How does a small helical protein hold a surface made largely of loops, where charged side chains and backbone polar groups lie beside a few greasy patches? Each polar group it covers gives up water and needs a suitable partner in return. That is the problem posed by this site on a bacterial phosphoribosylglycinamide formyltransferase, an enzyme of purine synthesis.

Target sequence: MYKIAVFASANGTDFQAMIDERDAGRLTVDIACLFTNVADCGAVLKAQKANILVHFVDPKGKSREAYDREVMTVLEPYRLDLIVLVGYMRIISAPMINRYPHQIINVHPSLLPKFAGGMNLDVHQAVLDAGEKETGMTIHFVEEAVDAGPIVLQKSVSVGHEDTKDTLKTKVQALEKEWYPKAIQMFADGEIK

Our starting binder, 63 residues long: SDEEIIARLFEEAEEDFFYYMEKEIKEKIAKGSLSEEEKIKIIQKYADLFLKYVRYIIENYDR

Folding the sequences together gives this model.
């Protein structure tokens, strides 16, 4: 069975969507564990309710590389096919990327990469301020060049003149809830490499 | 609570950026001299990256 681990630092809204799709029989992967750097985040509660194993590694006093080597040791017994980031707030280092080449994916709630000029991280407000007619979500591979992982897929929604940053956030999150589980299933089916 | 979790994420971000800022400064000193102007540019670079990361945490925590 295609085997995944989910990495989360926060609420894990997209992680709950994956659980729901699995329970409905539409996502046919083994969600083997949740990994987190925040032992008491909302994603942990979701994993516990769903009887998914939780692993925590304490980030305090560790470089990115030392931390990720501990994480790889914890995960090695699973023999994972894919690592799925869901609001994971740590920068993944080269040792982990090299151990899991093209096996780590992330979702962004727009087209803005982590190193966008201007440094505006409120992506939905930035879309409104720019007068954009559409926005969307991007699923991409995670690679050492933090800005430039290859795109797996993108989905868009229109921006209406009455939209606020909160309504856009809801629209984009609905895309993520639909398409992140679908993308994972496409990996499991061999449709994405 | 959410405030406690966000505070821990800020602590992680702070540790990470100070670690890499100090590392860059030490490496440049080891390779040669580092002027005060060059040092200020490095500090400003990492301060800007830290602010970006803090804003990212705040705007994306509830995802």
């Amino acid at each position: 069975m295609y085997k995944i681990a989910v990495f989360a630092s926060a609420n894990g809204t997209d992680f709950q969507a994956m659980i729901d799709e699995r329970d409905a029989g539409r996502l046919t992967v083994d969600i083997a564990c949740l990994f987190t750097n925040v032992a008491d985040c909302g994603a942990v509660l979701k994993a516990q309710k769903a009887n998914i194993l939780v692993h925590f590694v304490d980030p305090k006093g560790k470089s990115r590389e030392a931390y990720d080597r501990e994480v790889m040791t914890v995960l090695e017994p699973y023999r994972l096919d894919l690592i799925v980031l869901v609001g994971y707030m740590r920068i993944i280092s080269a040792p982990m990327i090299n151990r899991y080449p093209h096996q780590i994916i992330n979702v962004h709630p727009s087209l803005l990469p982590k190193f966008a000029g201007g440094m505006n991280l409120d992506v939905h407000q930035a879309v409104l301020d720019a007068g954009e007619k559409e926005t969307g979500m991007t699923i991409h591979f995670v690679e050492e060049a933090v800005d430039a992982g290859p795109i797996v897929l993108q989905k868009s929604v229109s921006v209406g003149h009455e939209d606020t940053k909160d309504t856009l956030k809801t629209k984009v999150q609905a895309l993520e809830k639909e398409w992140y589980p679908k993308a994972i299933q496409m990996f499991a089916d061999g449709e994405i490499k | 609570s959410d405030e406690e979790i966000i505070a821990r994420l800020f602590e992680e971000a702070e540790e990470d950026f100070f670690y890499y800022m100090e590392k860059e400064i030490k490496e440049k000193i080891a390779k040669g001299s580092l002027s005060e102007e060059e040092k200020i540019k490095i500090i400003q670079k990492y301060a800007d990256l830290f602010l970006k990361y803090v804003r990212y945490i705040i705007e994306n925590y509830d995802r």

Nobody has measured binding here; every structure and outcome is a computed prediction. Each trial makes substitutions in the template, the best binder so far.

## Trial 1: position 8

Should we worry that Arg8→Leu might wreck binding? Yes, binding is predicted to worsen. In the binder's first helix, Arg8 forms a salt bridge with the target's Asp40. Leucine has no charge to offer, and the variant finds no reliable placement on the target, which suggests that this pairing helps anchor the helix.

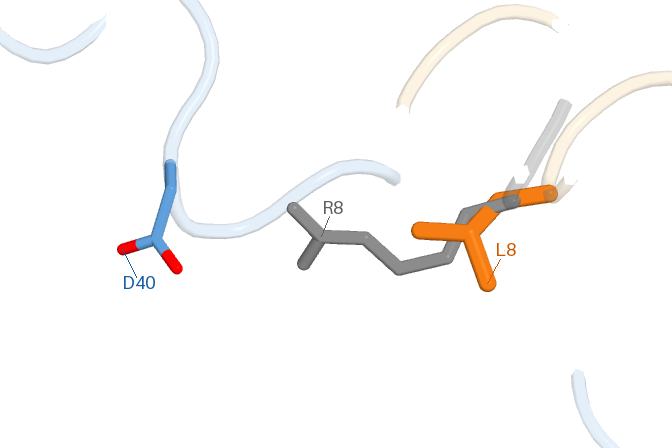
Arg8→Leu beside Asp40, with the old side chain gray, the new one orange and the target blue. In every panel, a dashed line is a polar contact in that particular model; a bond that most other predictions lack is treated as absent in the text.

## Trial 2: positions 12 and 61

True or false: Glu12→Lys/Tyr61→Trp boosts affinity? False; predicted affinity falls. Glu12, in the first helix, hydrogen-bonds to the target's Asn37 and pairs with its Arg90. Lysine loses both interactions and brings positive charge near that arginine, and the binder shifts. In the second helix, tryptophan rests on the target's Ala10 as tyrosine did, so charge reversal is the likelier cause.

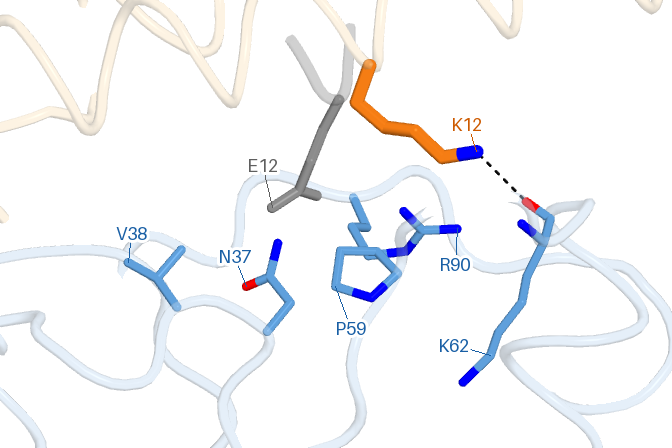
Glu12→Lys among the target's Asn37, Pro59, Lys62 and Arg90.

## Trial 3: positions 53 and 59

Does Tyr53→His/Glu59→Asn weaken binding? No, it is predicted to strengthen it. Both sit in the second helix. Glu59 lay against the target's Asp122, acid beside acid; neutral asparagine instead hydrogen-bonds to the backbone of the target's Val123. His53 keeps tyrosine's bond to the target's Met89 backbone while moving its packing to Ile91. Relief of repulsion is plausible, though we cannot divide the credit. Both substitutions enter the template.

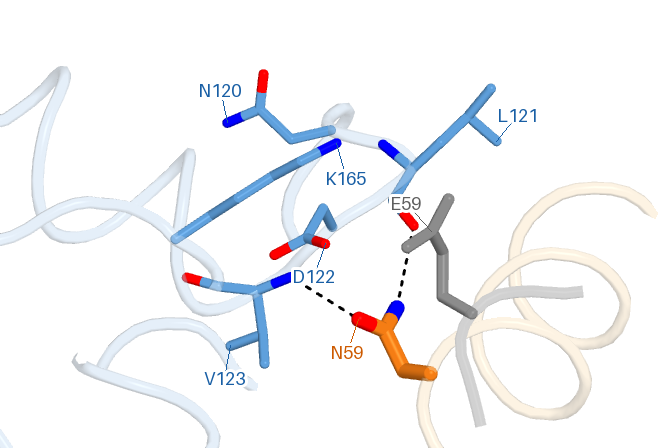
Glu59→Asn near the target's Asn120, Leu121, Asp122 and Val123.

## Trial 4: positions 19 and 20

How would you describe the impact of Tyr19→Ala/Tyr20→Phe? Strongly negative, most likely. In the first helix, Tyr19 lies against the target's Ser63, while Tyr20 hydrogen-bonds to the backbone of its Arg64. Removing one ring and the other's hydroxyl leaves the model unable to place the binder with confidence. Either loss could be responsible.

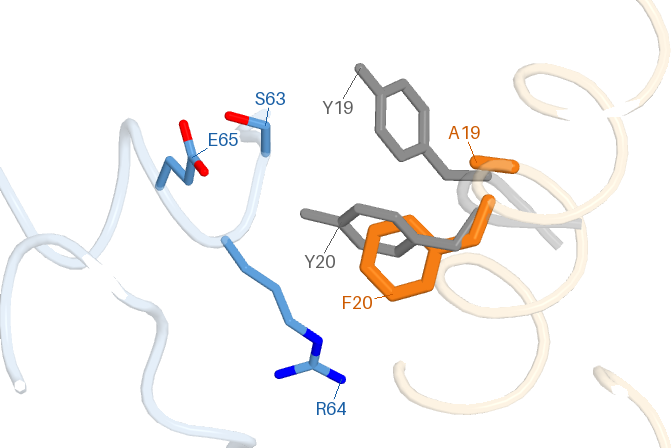
Tyr19→Ala/Tyr20→Phe beside the target's Ser63, Arg64 and Glu65.

## Trial 5: positions 2 and 59

Is Asp2→Gly/Asn59→Leu a neutral change? No, it is predicted to be detrimental. Asp2, near the binder's start, only grazes the target. Leu59 packs against the target's Leu121 and Asp122 but cannot reproduce asparagine's bond to the Val123 backbone. This spot seems to favor a neutral hydrogen-bonding group, although glycine may also loosen the first helix.

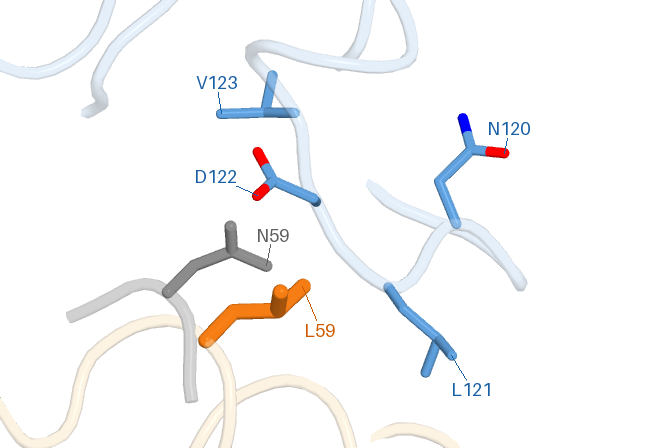
Asn59→Leu beside the target's loop from Asn120 to Val123.

## Trial 6: positions 12 and 17

Would the Glu12→Leu/Phe17→Leu variant lose its grip? Yes, its predicted grip loosens greatly, and no dependable complex emerges. Leucine cannot replace Glu12's polar bonds to the target's Asn37 and Arg90. Further along the first helix, we also lose the ring that lay against the target's Ile91. Both losses may contribute.

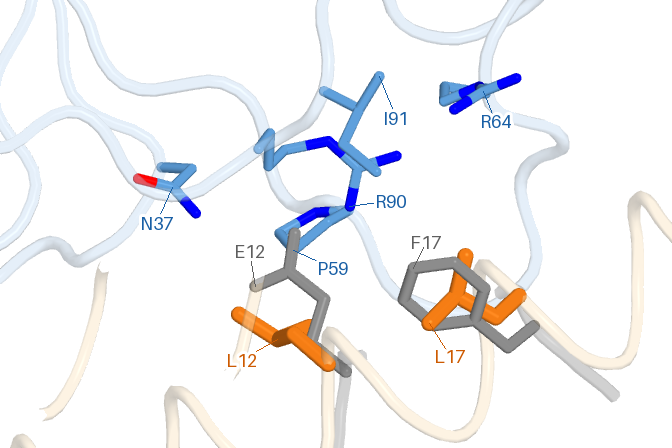
Glu12→Leu/Phe17→Leu with the target's Asn37, Arg90 and Ile91.

## Trial 7: positions 55 and 61

Need we fear Arg55→Ile/Tyr61→Phe? No, predicted binding stays about level. Arg55, in the second helix, bonds to the backbone of the target's Gly118; isoleucine instead leans on neighboring Met119. Phe61 still covers the target's Ala10 but loses the contacts with Asn11. New packing may offset the lost bonds. We keep the existing template.

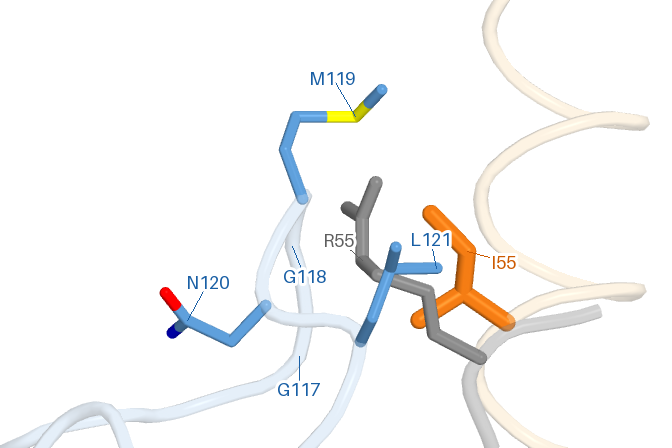
Arg55→Ile along the target's loop from Gly117 to Leu121.

## Trial 8: positions 12 and 17

True or false: Glu12→Gln/Phe17→Glu raises affinity? False; computed affinity drops. Glutamine still hydrogen-bonds to the target's Asn37 but cannot form the salt bridge with Arg90. Glu17 gives up packing on the target's Ile91 for a salt bridge with Arg64. Apparently the new charge pair does not repay what is lost.

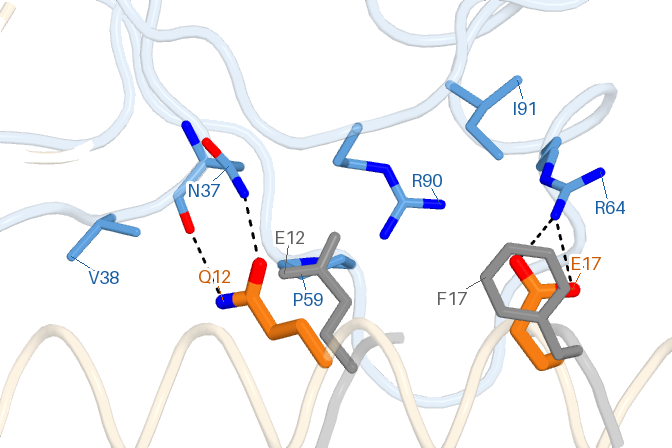
Glu12→Gln/Phe17→Glu near the target's Asn37, Arg64, Arg90 and Ile91.

## Trial 9: position 60

Does Asn60→His weaken binding? No, the model predicts stronger binding. Late in the second helix, Asn60 packs against the target's Met89. Histidine keeps that contact and reaches the target's His108, both packing and hydrogen-bonding there, while the binder's Tyr56 gains a bond to the target's Asn106. A polar ring seems well suited to this partly greasy spot. His60 joins the template.

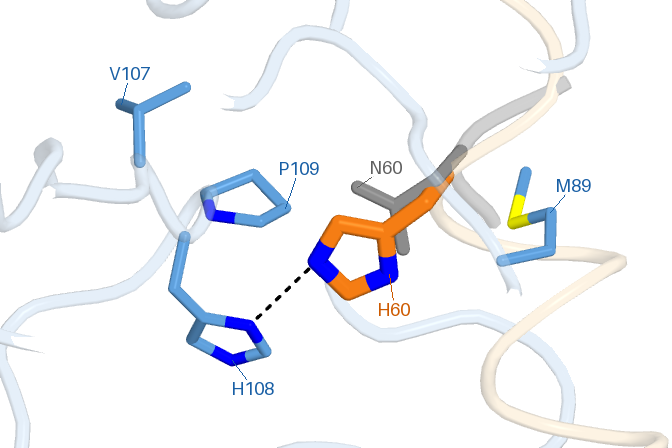
Asn60→His with the target's Met89, Val107, His108 and Pro109.

## Trial 10: position 53

What impact would you expect from His53→Ser? A negative one, most likely. Histidine bonds to the target's Met89 backbone and rests on its Ile91, whereas serine makes no lasting contact. Serine can hydrogen-bond too, but is probably too short to do so here.

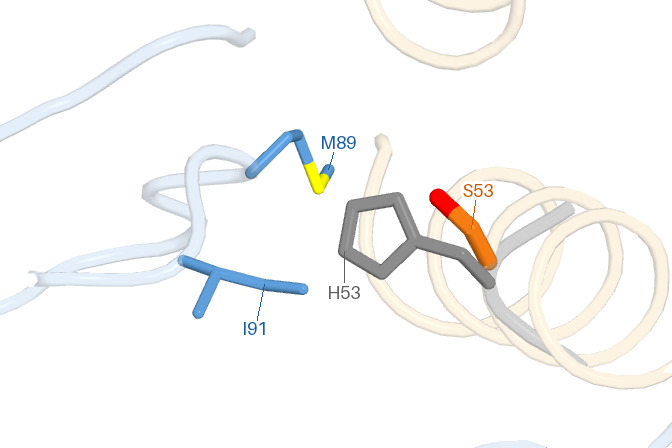
His53→Ser opposite the target's Met89 and Ile91.

## Trial 11: positions 17 and 60

Is Phe17→Arg/His60→Asn neutral for binding? No, the prediction is unfavorable. Arg17 loses phenylalanine's contact with the target's Ile91 and finds no stable replacement. Asn60 retains the target's Met89 but lets go of His108. That reverses trial 9, so it probably explains at least part of the decline.

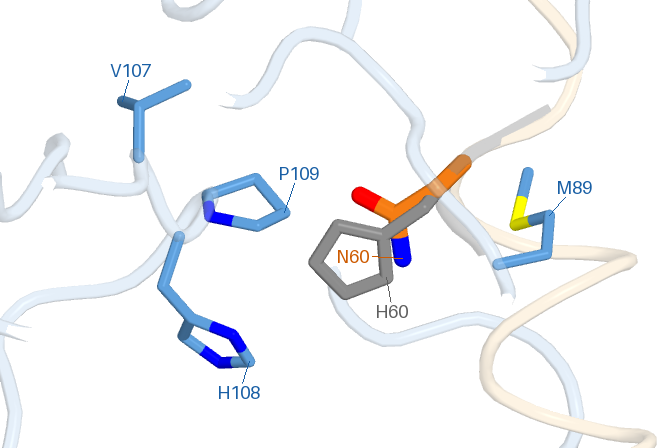
His60→Asn near the target's Met89 and His108.

## Trial 12: positions 12 and 60

Would Glu12→Tyr/His60→Leu loosen the binder's hold? Yes, the predicted loss is large. Tyr12 still touches the target's Pro59 but forfeits Asn37 and Arg90. Leu60 abandons the target's Met89 and His108 for Pro109. Packing alone seems a poor exchange for polar bonds at two separate sites.

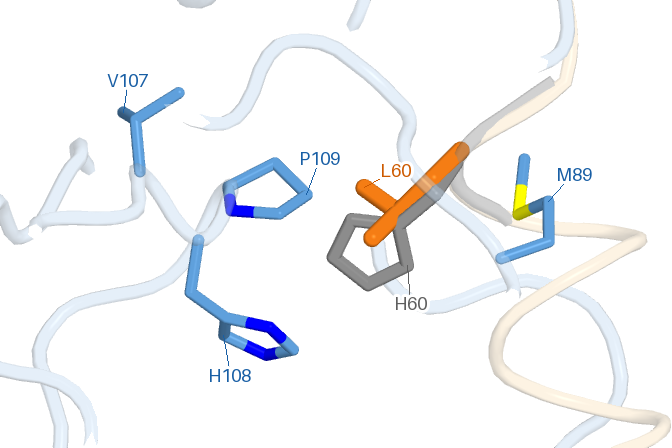
His60→Leu among the target's Met89, His108 and Pro109.

## Trial 13: position 35

Is there reason to worry about Ser35→Thr? No, it seems to leave modelled binding alone. This position lies in the loop between the binder's helices, where neither side chain engages the target. The template stays as it is.

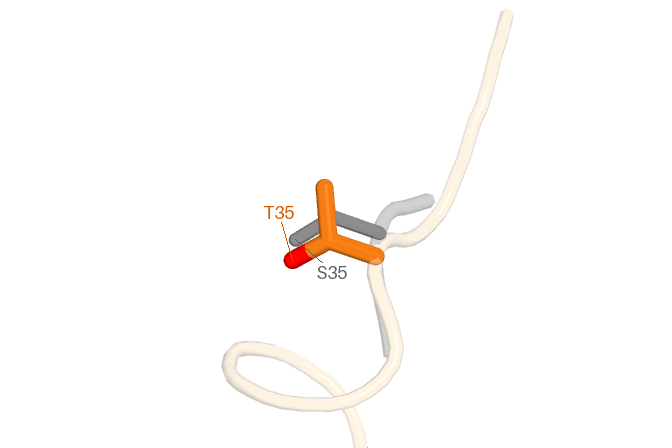
Ser35→Thr, with no target residue close enough to be drawn.

## Trial 14: position 19

True or false: Tyr19→Val improves affinity? False; expected affinity goes down. Valine loses tyrosine's contact with the target's Ser63, and the binder's Phe17 also slips off the target's Ile91. The large ring may help seat this stretch of helix, which fits trial 4.

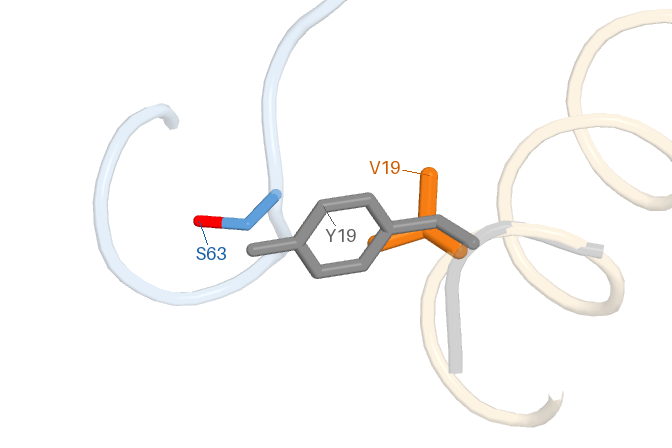
Tyr19→Val opposite the target's Ser63.

## Trial 15: positions 14 and 63

Does Glu14→Lys/Arg63→Gln weaken binding? No, binding is predicted to strengthen. Position 14, in the first helix, has no regular target partner before or after. At the binder's tail, glutamine replaces arginine's salt bridge to the target's Glu176 with a hydrogen bond, adds another to the Val107 backbone, and keeps the backbone bonds to Thr13 and Asp14. The smaller amide may fit better, though an indirect effect of Lys14 remains possible. Both carry forward.

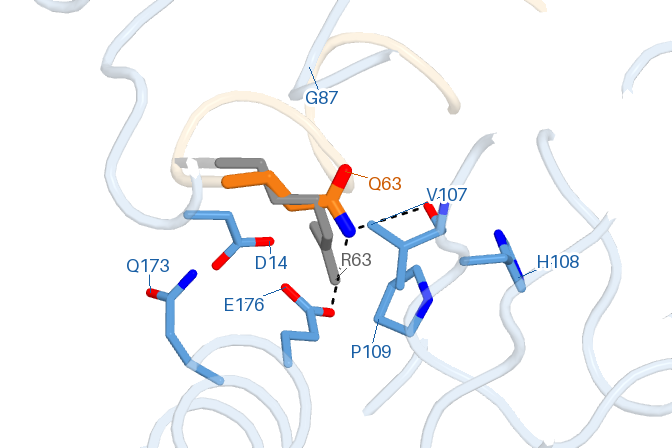
Arg63→Gln among the target's Asp14, Val107, Gln173 and Glu176.

## Trial 16: positions 10 and 20

How would you judge Phe10→Ile/Tyr20→Asp? Negative for binding, most likely. Position 10, in the first helix, stays clear of the target either way. Asp20 forms a salt bridge with the target's Arg64 but sacrifices tyrosine's packing and backbone bond there. The ring and hydroxyl may be worth more than the charge, although Ile10 could also disturb the binder's fold. The template is unchanged.

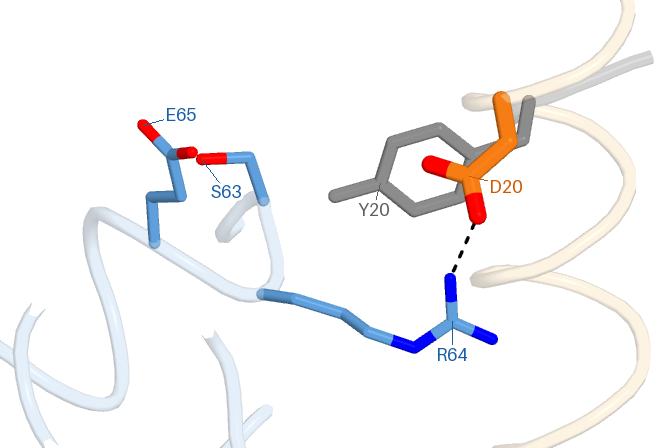
Tyr20→Asp beside the target's Ser63, Arg64 and Glu65.

## What does this target want?

The best design comes from trial 15 and carries Glu14→Lys/Tyr53→His/Glu59→Asn/Asn60→His/Arg63→Gln. Its interface is modelled with confidence, and its predicted binding is far better than the starting binder's.

Final sequence: SDEEIIARLFEEAKEDFFYYMEKEIKEKIAKGSLSEEEKIKIIQKYADLFLKHVRYIINHYDQ

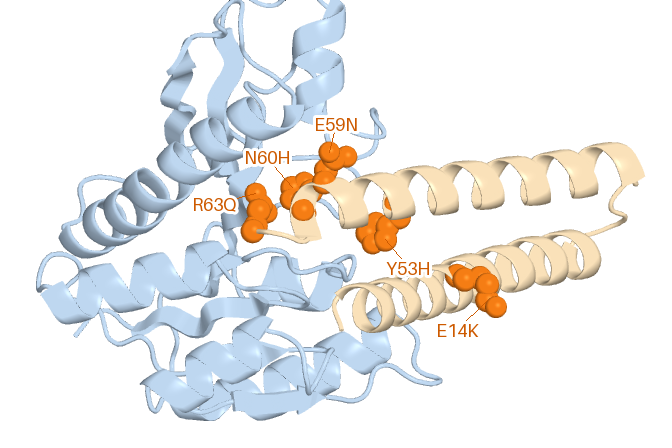
The final complex, with the target pale blue, the binder pale orange and the substituted side chains as orange spheres.

On the binder's first helix, the predictions favor matched charges: Arg8 for the target's Asp40, and Glu12 for its Arg90 and Asn37. They also favor keeping the rings of Phe17, Tyr19 and Tyr20, which meet the target's Ile91, Ser63 and Arg64, respectively.

On the second helix and tail, they favor polar side chains with the right reach: His53 for the target's Met89 backbone, His60 for its His108, Asn59 for the backbone around Val123, and Gln63 for Val107 and Glu176. Positions 35, 55 and 61 tolerate the substitutions tried.

The predictions discourage placing like charges together, shortening side chains that reach the target, replacing these polar anchors with purely hydrophobic groups, and giving up a well-packed ring merely to gain a salt bridge.